Student: A phenylalanine on one of the target's helices sits right where the antibody's heavy and light chains meet. The target is a DNA polymerase beta domain protein from Desulfurobacteriaceae: MKGADVVRLLREKKDYLRREFGVKELLLFGSFARGDEGEESDVDLVVEFFPEYETFRNYMALKGYLEELLGRPLDLLVKGGIKRHFLTEIEKEALNV

The starting antibody Fv is: VH: QVQLVESGGGLIQPGGSLRLSCAASGFFLLLYYMSWVRQAPGKGLEWVSVIEQDGDTKYADSVKGRFTISRDNSKNTLYLQMNSLRAEDTAVYYCARLFHLFDVFDYWGQGTLVTVSS VL: QSALTQPPSASGSPGQSVTISCTGTSSDIAGGDYVSWYQQHPGKAPKLMIYEDSYRLSGVPDRFSGSKSGNTASLTVSGLQAEDEADYYCSSYDDDLGRPVFGGGTKLTVL

Predicted starting complex, target first:
């Protein structure tokens, strides 16, 4: 599975993710965004939730849904929990979904 | 899957030093807050230290100035350098991932025993 | 001393219910901070069981339930079984310390 396949699958579910999990924005970063993923690479995502959806229960539900959708392990970060300068570095390589 | 594996515990005399390691797999530890939590025999959990995404560190008062948390991102490994060890530092030391946005320790290692005794 | 107070022990017979309390100060539990519960069997690492006051992690039996009222969180174990014998810790963010803290722990004995 390539980074473009990940982006396509996530974009197909964009309205569902917004309605069911309150996903405002979703970014792909890491090896899949750079195109250097290996056989065992995790998918790396940053999610921004609408404020009322930013809970651990919703995070865990979204993570489970996306892991099933993508068929592989996922490292899912929440934008509100990332320090600004670190987020800036992630955004330099990230692909918007 | 996420795994945390501690090592480096053992028997040491008071005043000695030890370095604990925690090898992480299944995630990049630089993306998370990482903590050491210890438990003296028959006692409760005591938070020891945290290293944050940007490398900032915090320590419990009981270890400040004696213990240093650090990491090697290229090895995905967390460290605890323990100097000037005392008998009250005797404990099982756990490596734990802190999901700080939600204030949960969601993954824990098996722990490594440090015994400080003459 | 932690800002979260738990009874040091609790006990019950198989099939009964036991409730473990976790009482904070006004700057943590009563202030709206979420409470988490950790279970620790002898010789094992703690594991997260309950988060956000009342939600069970996947794989945690539904006989474990969390609740919160005012300044006190509670973990109730119904239908008590031998394997529930363990230490239980509550945790919550402490606004004064700027970090999560653990309660003193409760040793649950199944009689």
């Amino acid at each position: 599975m390539k980074g473009a396949d990940v982006v396509r699958l996530l974009r197909e579910k964009k309205d569902y993710l917004r309605r069911e999990f309150g996903v405002k924005e979703l970014l792909l970063f890491g090896s899949f965004a750079r195109g250097d993923e290996g056989e065992e690479s995790d998918v790396d995502l940053v999610v921004e939730f609408f404020p009322e959806y930013e809970t651990f229960r919703n995070y865990m539900a979204l993570k489970g849904y996306l892991e099933e959708l993508l068929g592989r392990p996922l490292d899912l970060l929440v934008k509100g929990g990332i320090k600004r300068h670190f987020l800036t570095e992630i955004e330099k390589e990230a692909l918007n979904v | 899957q996420v795994q945390l594996v501690e090592s480096g515990g053992g028997l040491i005399q008071p005043g000695g030093s030890l370095r604990l390691s925690c090898a992480a797999s299944g995630f990049f530890l630089l993306l998370y807050y990482m903590s050491w939590v210890r438990q003296a025999p028959g006692k409760g959990l005591e938070w020891v230290s945290v290293i944050e995404q940007d490398g900032d560190t915090k320590y419990a008062d009981s270890v400040k100035g004696r213990f240093t948390i650090s990491r090697d991102n290229s090895k995905n490994t967390l460290y605890l350098q323990m100097n000037s060890l005392r008998a009250e530092d005797t404990a099982v030391y756990y490596c734990a991932r802190l999901f700080h946005l939600f204030d949960v320790f969601d993954y824990w290692g098996q722990g490594t025993l440090v015994t400080v005794s003459s | 001393q932690s800002a979260l107070t738990q009874p040091p022990s609790a006990s019950g017979s198989p099939g009964q219910s036991v409730t473990i309390s976790c009482t904070g100060t006004s700057s943590d539990i009563a202030g709206g901070d979420y409470v988490s519960w950790y279970q620790q069997h002898p010789g094992k690492a703690p594991k997260l069981m309950i988060y956000e006051d009342s939600y069970r992690l996947s794989g945690v039996p539904d006989r474990f339930s969390g609740s919160k009222s005012g300044n006190t969180a509670s973990l109730t174990v119904s239908g008590l079984q031998a394997e529930d014998e363990a230490d239980y810790y509550c945790s919550s963010y402490d606004d004064d310390l700027g970090r999560p803290v653990f309660g003193g722990g409760t040793k649950l004995t199944v009689l």

Tutor: That is target F56, numbering sequentially along each chain. Nearby lie target R57, the strand residues D75 to V78, and a loop carrying K83. Every structure and binding verdict here is computed, with nothing measured.

Student: What does light E52→I do in CDR-L2?

Tutor: It brings a large predicted loss. The glutamate hydrogen-bonds to the backbone of target F56 and forms a salt bridge with R57. Isoleucine's side chain can do neither, and the mutant has no reliable pose.

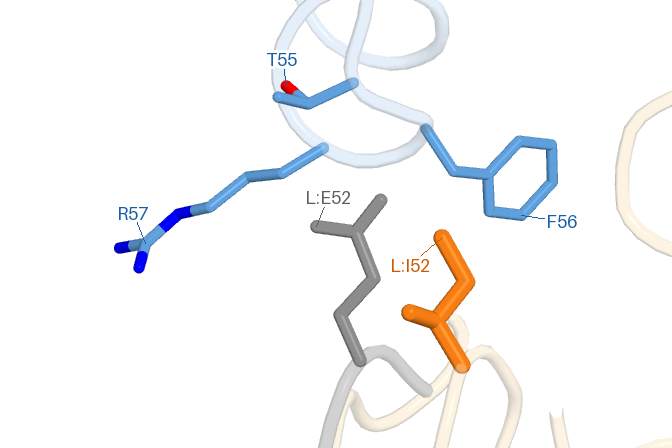
Light E52→I beside target T55, F56 and R57, with the old side chain gray, the new one orange and the target blue. Here and below, any dashes link polar atoms that lie close in one sampled model; the text follows the consensus of the predictions, so the two can differ.

Student: And heavy E52→W, in CDR-H2?

Tutor: The calculation strongly disfavors it. Tryptophan rests against target K83 but gives up the salt bridge, suggesting that bulk cannot replace charge here.

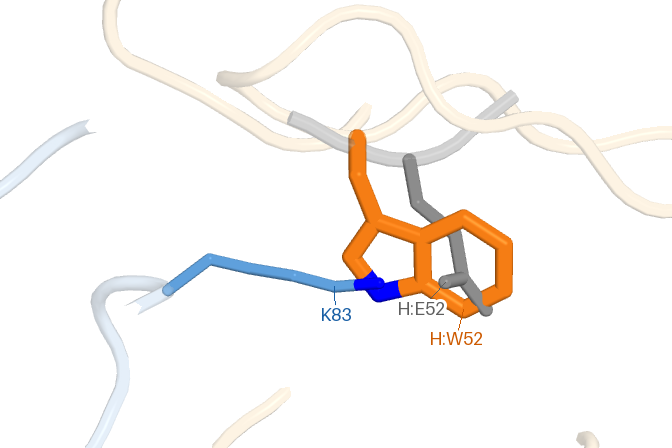
Heavy E52→W beside target K83.

Student: What about heavy F102→L, in CDR-H3?

Tutor: That is predicted to diminish binding sharply. The ring nestles among target E54, T55, F56, Y59 and V78. With leucine the pose becomes uncertain, perhaps because a smaller, branched side chain cannot fill that space.

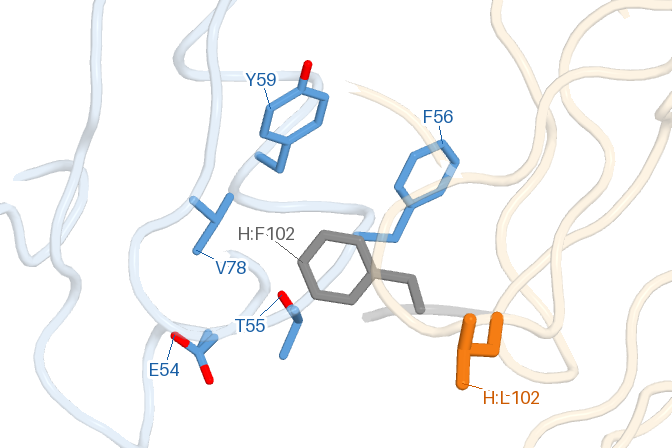
Heavy F102→L laid onto the parent's pose, with target E54, T55, F56, Y59 and V78.

Student: How does heavy D54→Y fare with heavy L101→Y?

Tutor: The pair gives a large predicted loss. Heavy Y54 trades the salt bridge to target K83 for contact with H85 and F86. Heavy Y101 keeps leucine's neighbors and adds a hydrogen bond to target E54. The lost charge is a plausible cause, but neither edit appears alone.

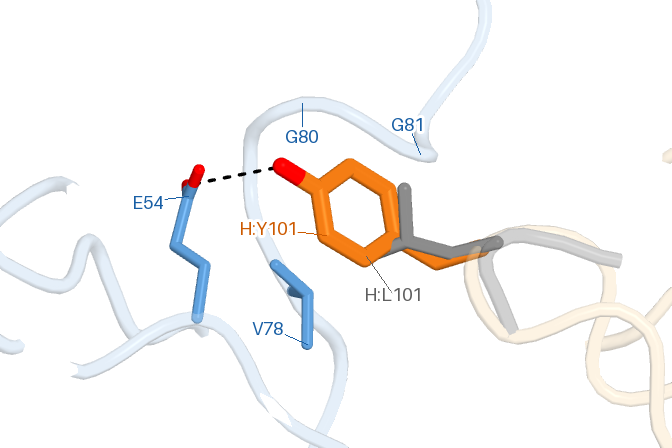
Heavy L101→Y among target E54, V78, G80 and G81.

Student: What happens with heavy F99→I?

Tutor: It is a predicted gain, and becomes the parent sequence. Isoleucine stays against target F56 but leaves Y59. Meanwhile heavy L31 reaches target D75, and heavy Q53 exchanges a hydrogen bond to G81 for contact with I82. The smaller side chain may let the loops settle differently.

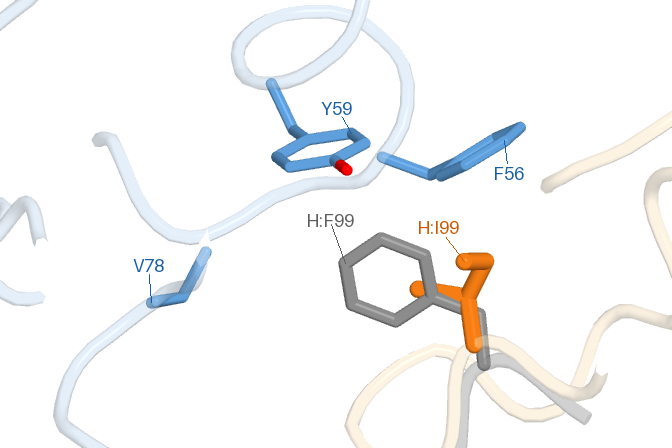
Heavy F99→I near target F56, Y59 and V78.

Student: And heavy F28→N with heavy D103→N?

Tutor: The calculation favors this mutant, so both edits join the parent sequence. Heavy F28 only grazes target D42, D44 and D75, whereas N28 hydrogen-bonds to D75 through its backbone. Light Y51 and L57 also reach target M60, while heavy L30 slips off F86. A polar residue may suit that acidic patch, but heavy 103, though making no lasting contact, could contribute too.

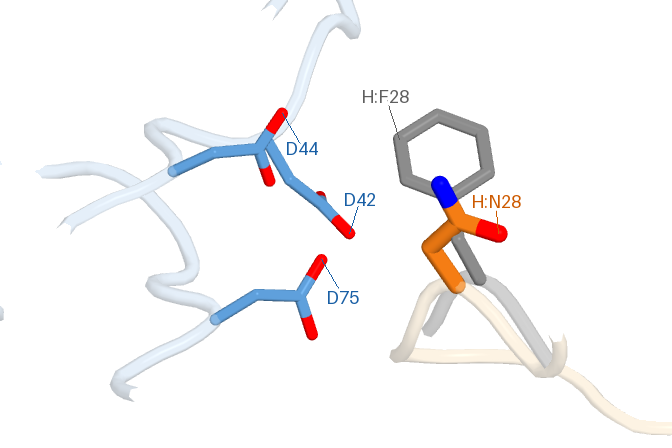
Heavy F28→N near target D42, D44 and D75.

Student: What does heavy Y32→F do in CDR-H1?

Tutor: Predicted binding is about unchanged, so the parent stays. The ring still lies against target D75 and L77, and the hydroxyl's hydrogen bond to D75 seems dispensable.

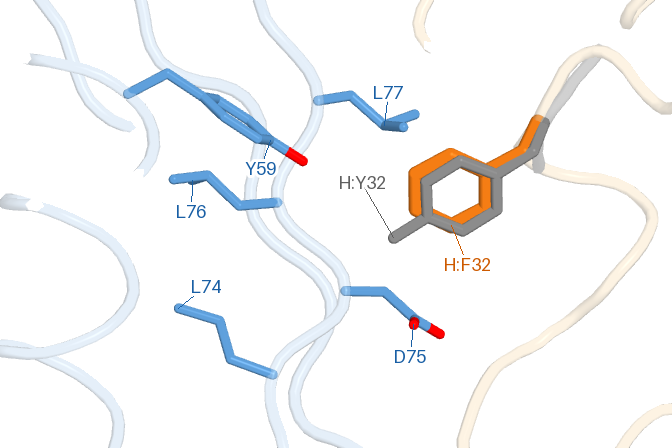
Heavy Y32→F near target Y59 and L74 through L77.

Student: How about heavy L30→G with light R99→Y?

Tutor: Together they are predicted to boost binding, and both are carried forward. Heavy 30 just brushes target F86 before and after, and light 99, in CDR-L3, stays clear of the target. The contacts don't explain this gain.

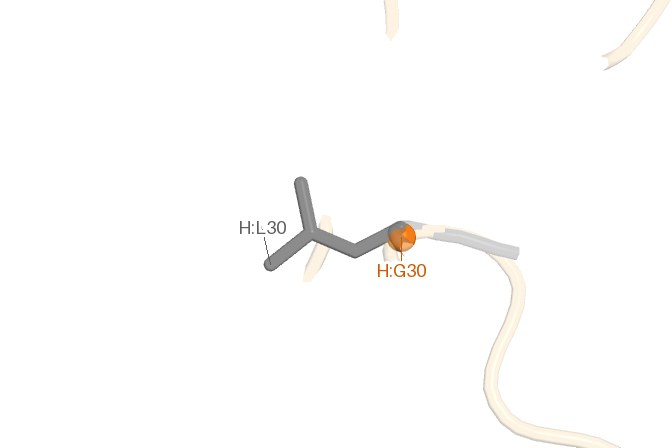
Heavy L30→G, with no target residue close enough to draw.

Student: And heavy G26→S with heavy G30→S?

Tutor: The prediction hardly moves, and the parent stands. Heavy 26 skims target D42 and P73, and heavy 30 skims F86, with either residue. These margins apparently tolerate a small side chain.

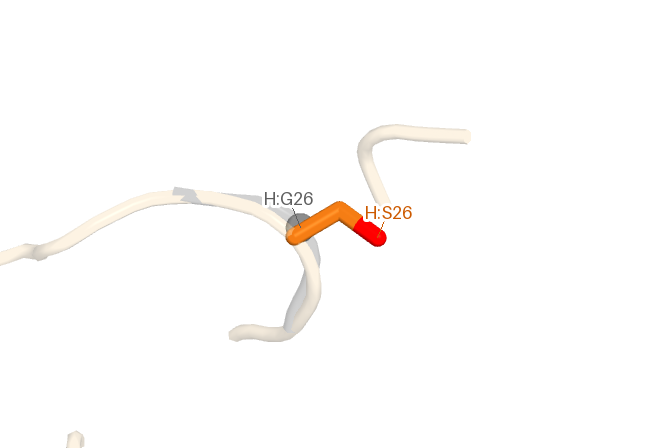
Heavy G26→S, with no target residue near enough to show.

Student: What about light L57→P with light Y99→R?

Tutor: That is a predicted loss. Proline gives up leucine's hydrophobic contact with target M60, and the restored arginine finds no steady partner. Either could matter, since the second edit undoes part of an earlier gain.

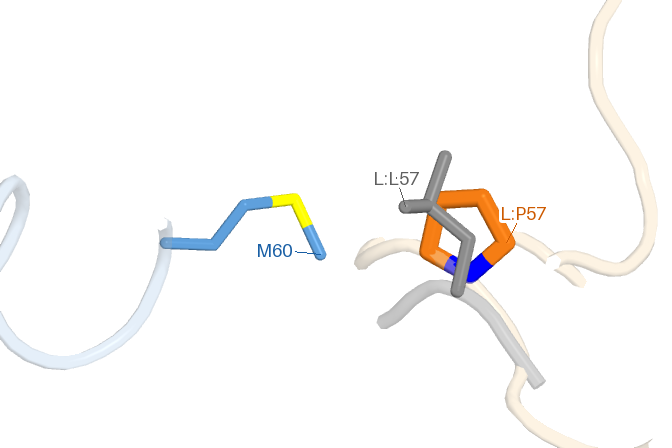
Light L57→P beside target M60.

Student: How does heavy Y32→L fare with light E52→I?

Tutor: It is heavily disfavored by the calculation. No dependable pose emerges, so leucine's fit at target D75 and L77 cannot be judged. The light edit removes the group that bonds to target F56's backbone, and it gives a large loss alone in the starting design, so it may suffice here.

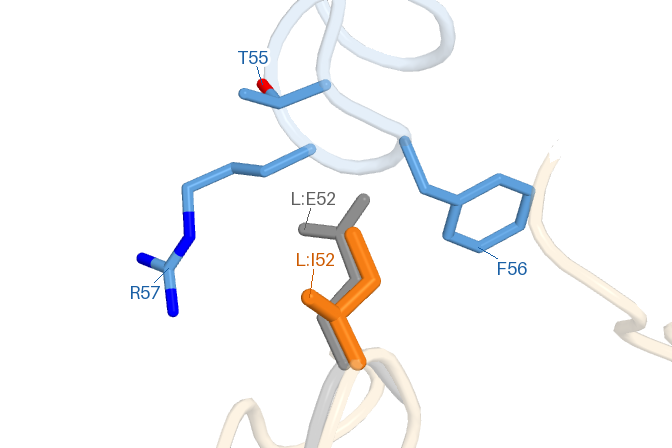
Light E52→I near target T55, F56 and R57.

Student: And heavy L31→F with light Y55→F?

Tutor: The calculation is indifferent, so neither is kept. Heavy F31 retains target F29, D75, L77 and F86 and adds D44. Light F55 still leans on target R57 without the hydrogen bond. Packing may be enough at both positions, unless the effects cancel.

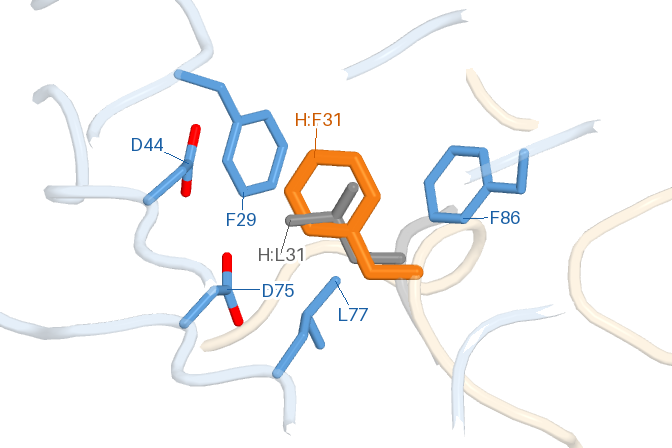
Heavy L31→F among target F29, D44, D75, L77 and F86.

Student: What follows from heavy Y32→Q with heavy L101→I?

Tutor: Predicted binding holds level, and the parent remains. Glutamine loses target D75 and scarcely reaches L77, so the ring seems optional. Isoleucine, similar in size and character to leucine, covers the same target E54, V78, G80 and G81.

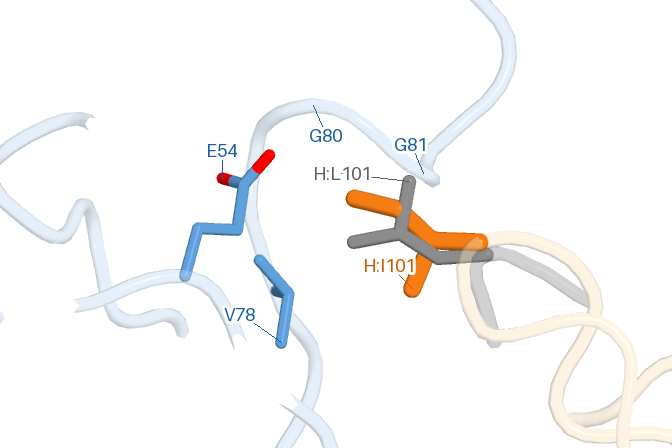
Heavy L101→I among target E54, V78, G80 and G81.

Student: And heavy L101→T with light E52→A?

Tutor: The predicted loss is large. Threonine falls short of target G80 and G81, alanine loses T55 and F56, and light Y51 and L57 come off M60. The light chain's hold seems to loosen without its glutamate, though threonine may share the blame.

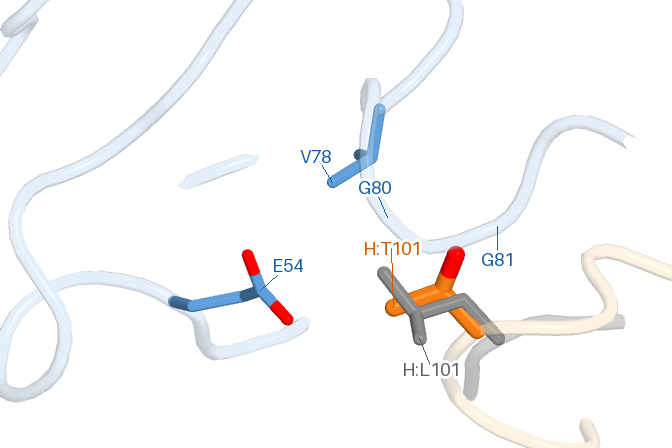
Heavy L101→T near target E54, V78, G80 and G81.

Student: What about heavy Y32→R with the framework edit light Y51→D?

Tutor: There is no clear predicted change, so the parent is retained. Arginine forms a salt bridge with target D75 and hydrogen-bonds to L76's backbone. Light D51 keeps target F56 but loses R57 and M60, while light E52 regains its salt bridge with R57. Gains and losses may offset each other.

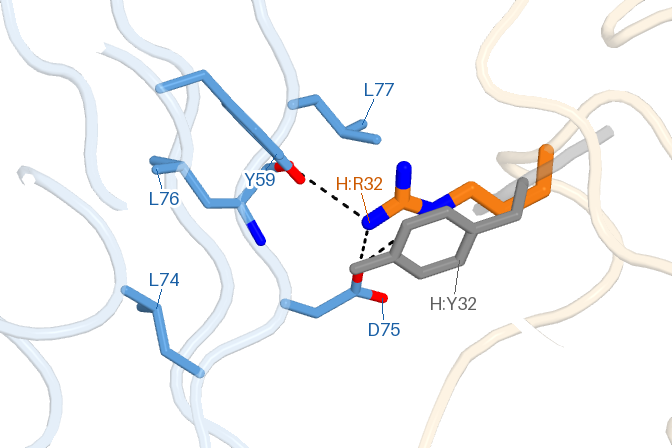
Heavy Y32→R near target Y59 and L74 through L77.

Student: How does heavy Y33→S do with heavy F102→L?

Tutor: They are predicted to diminish binding greatly. The mutant has no trustworthy pose. Heavy Y33 is only marginally near target G81 and K83, so the likelier cause is losing the ring beside F56 and Y59, as when heavy F102→L stands alone.

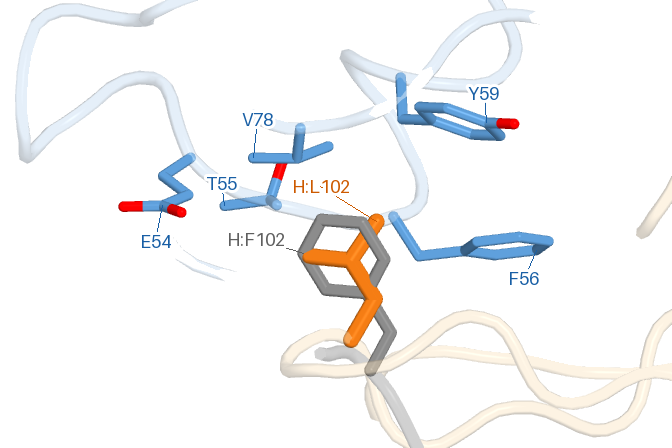
Heavy F102→L near target E54, T55, F56, Y59 and V78.

Student: And heavy L101→H with light Y55→E?

Tutor: The calculation disfavors them. Histidine adds a hydrogen bond to target E54 and glutamate forms a salt bridge with R57. However, light 55 stops packing on R57, light E52 on T55 and F56, and heavy Y32 on L77. The new polar bonds apparently don't repay the lost packing.

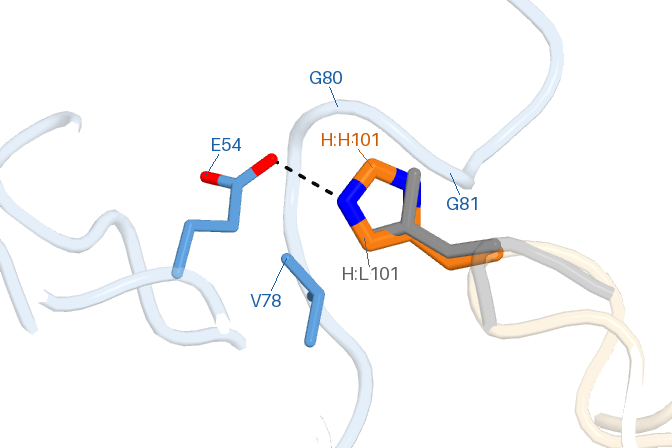
Heavy L101→H among target E54, V78, G80 and G81.

Student: Which design comes out best overall?

Tutor: The one carrying heavy F28→N, L30→G, F99→I and D103→N with light R99→Y. It has a confidently modeled interface and a large predicted gain over the start: VH: QVQLVESGGGLIQPGGSLRLSCAASGFNLGLYYMSWVRQAPGKGLEWVSVIEQDGDTKYADSVKGRFTISRDNSKNTLYLQMNSLRAEDTAVYYCARLIHLFNVFDYWGQGTLVTVSS VL: QSALTQPPSASGSPGQSVTISCTGTSSDIAGGDYVSWYQQHPGKAPKLMIYEDSYRLSGVPDRFSGSKSGNTASLTVSGLQAEDEADYYCSSYDDDLGYPVFGGGTKLTVL

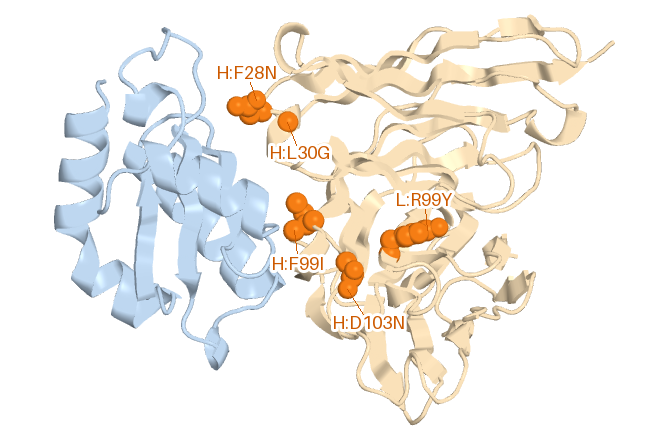
The final complex, with the target pale blue, the binder pale orange and side chains that differ from the start as orange spheres.

Student: So what does this target want from a binder?

Tutor: Around target F56, the predictions favor an aromatic ring at heavy 102, isoleucine over phenylalanine at heavy 99, and glutamate at light 52 to meet the target's backbone. Target K83 suits an acidic cluster, supplied by heavy E52, D54 and D56.

They also favor leucine or isoleucine at heavy 101, a hydrophobic residue at heavy 31, and probably a ring at light 55 and leucine at light 57. Heavy N28 and G30, heavy N103 and light Y99 have support only as pairs, while heavy 32 accepts varied side chains.

The calculation argues against shrinking heavy F102 to leucine, stripping the acid from either chain's E52, or giving up packing for an extra polar bond.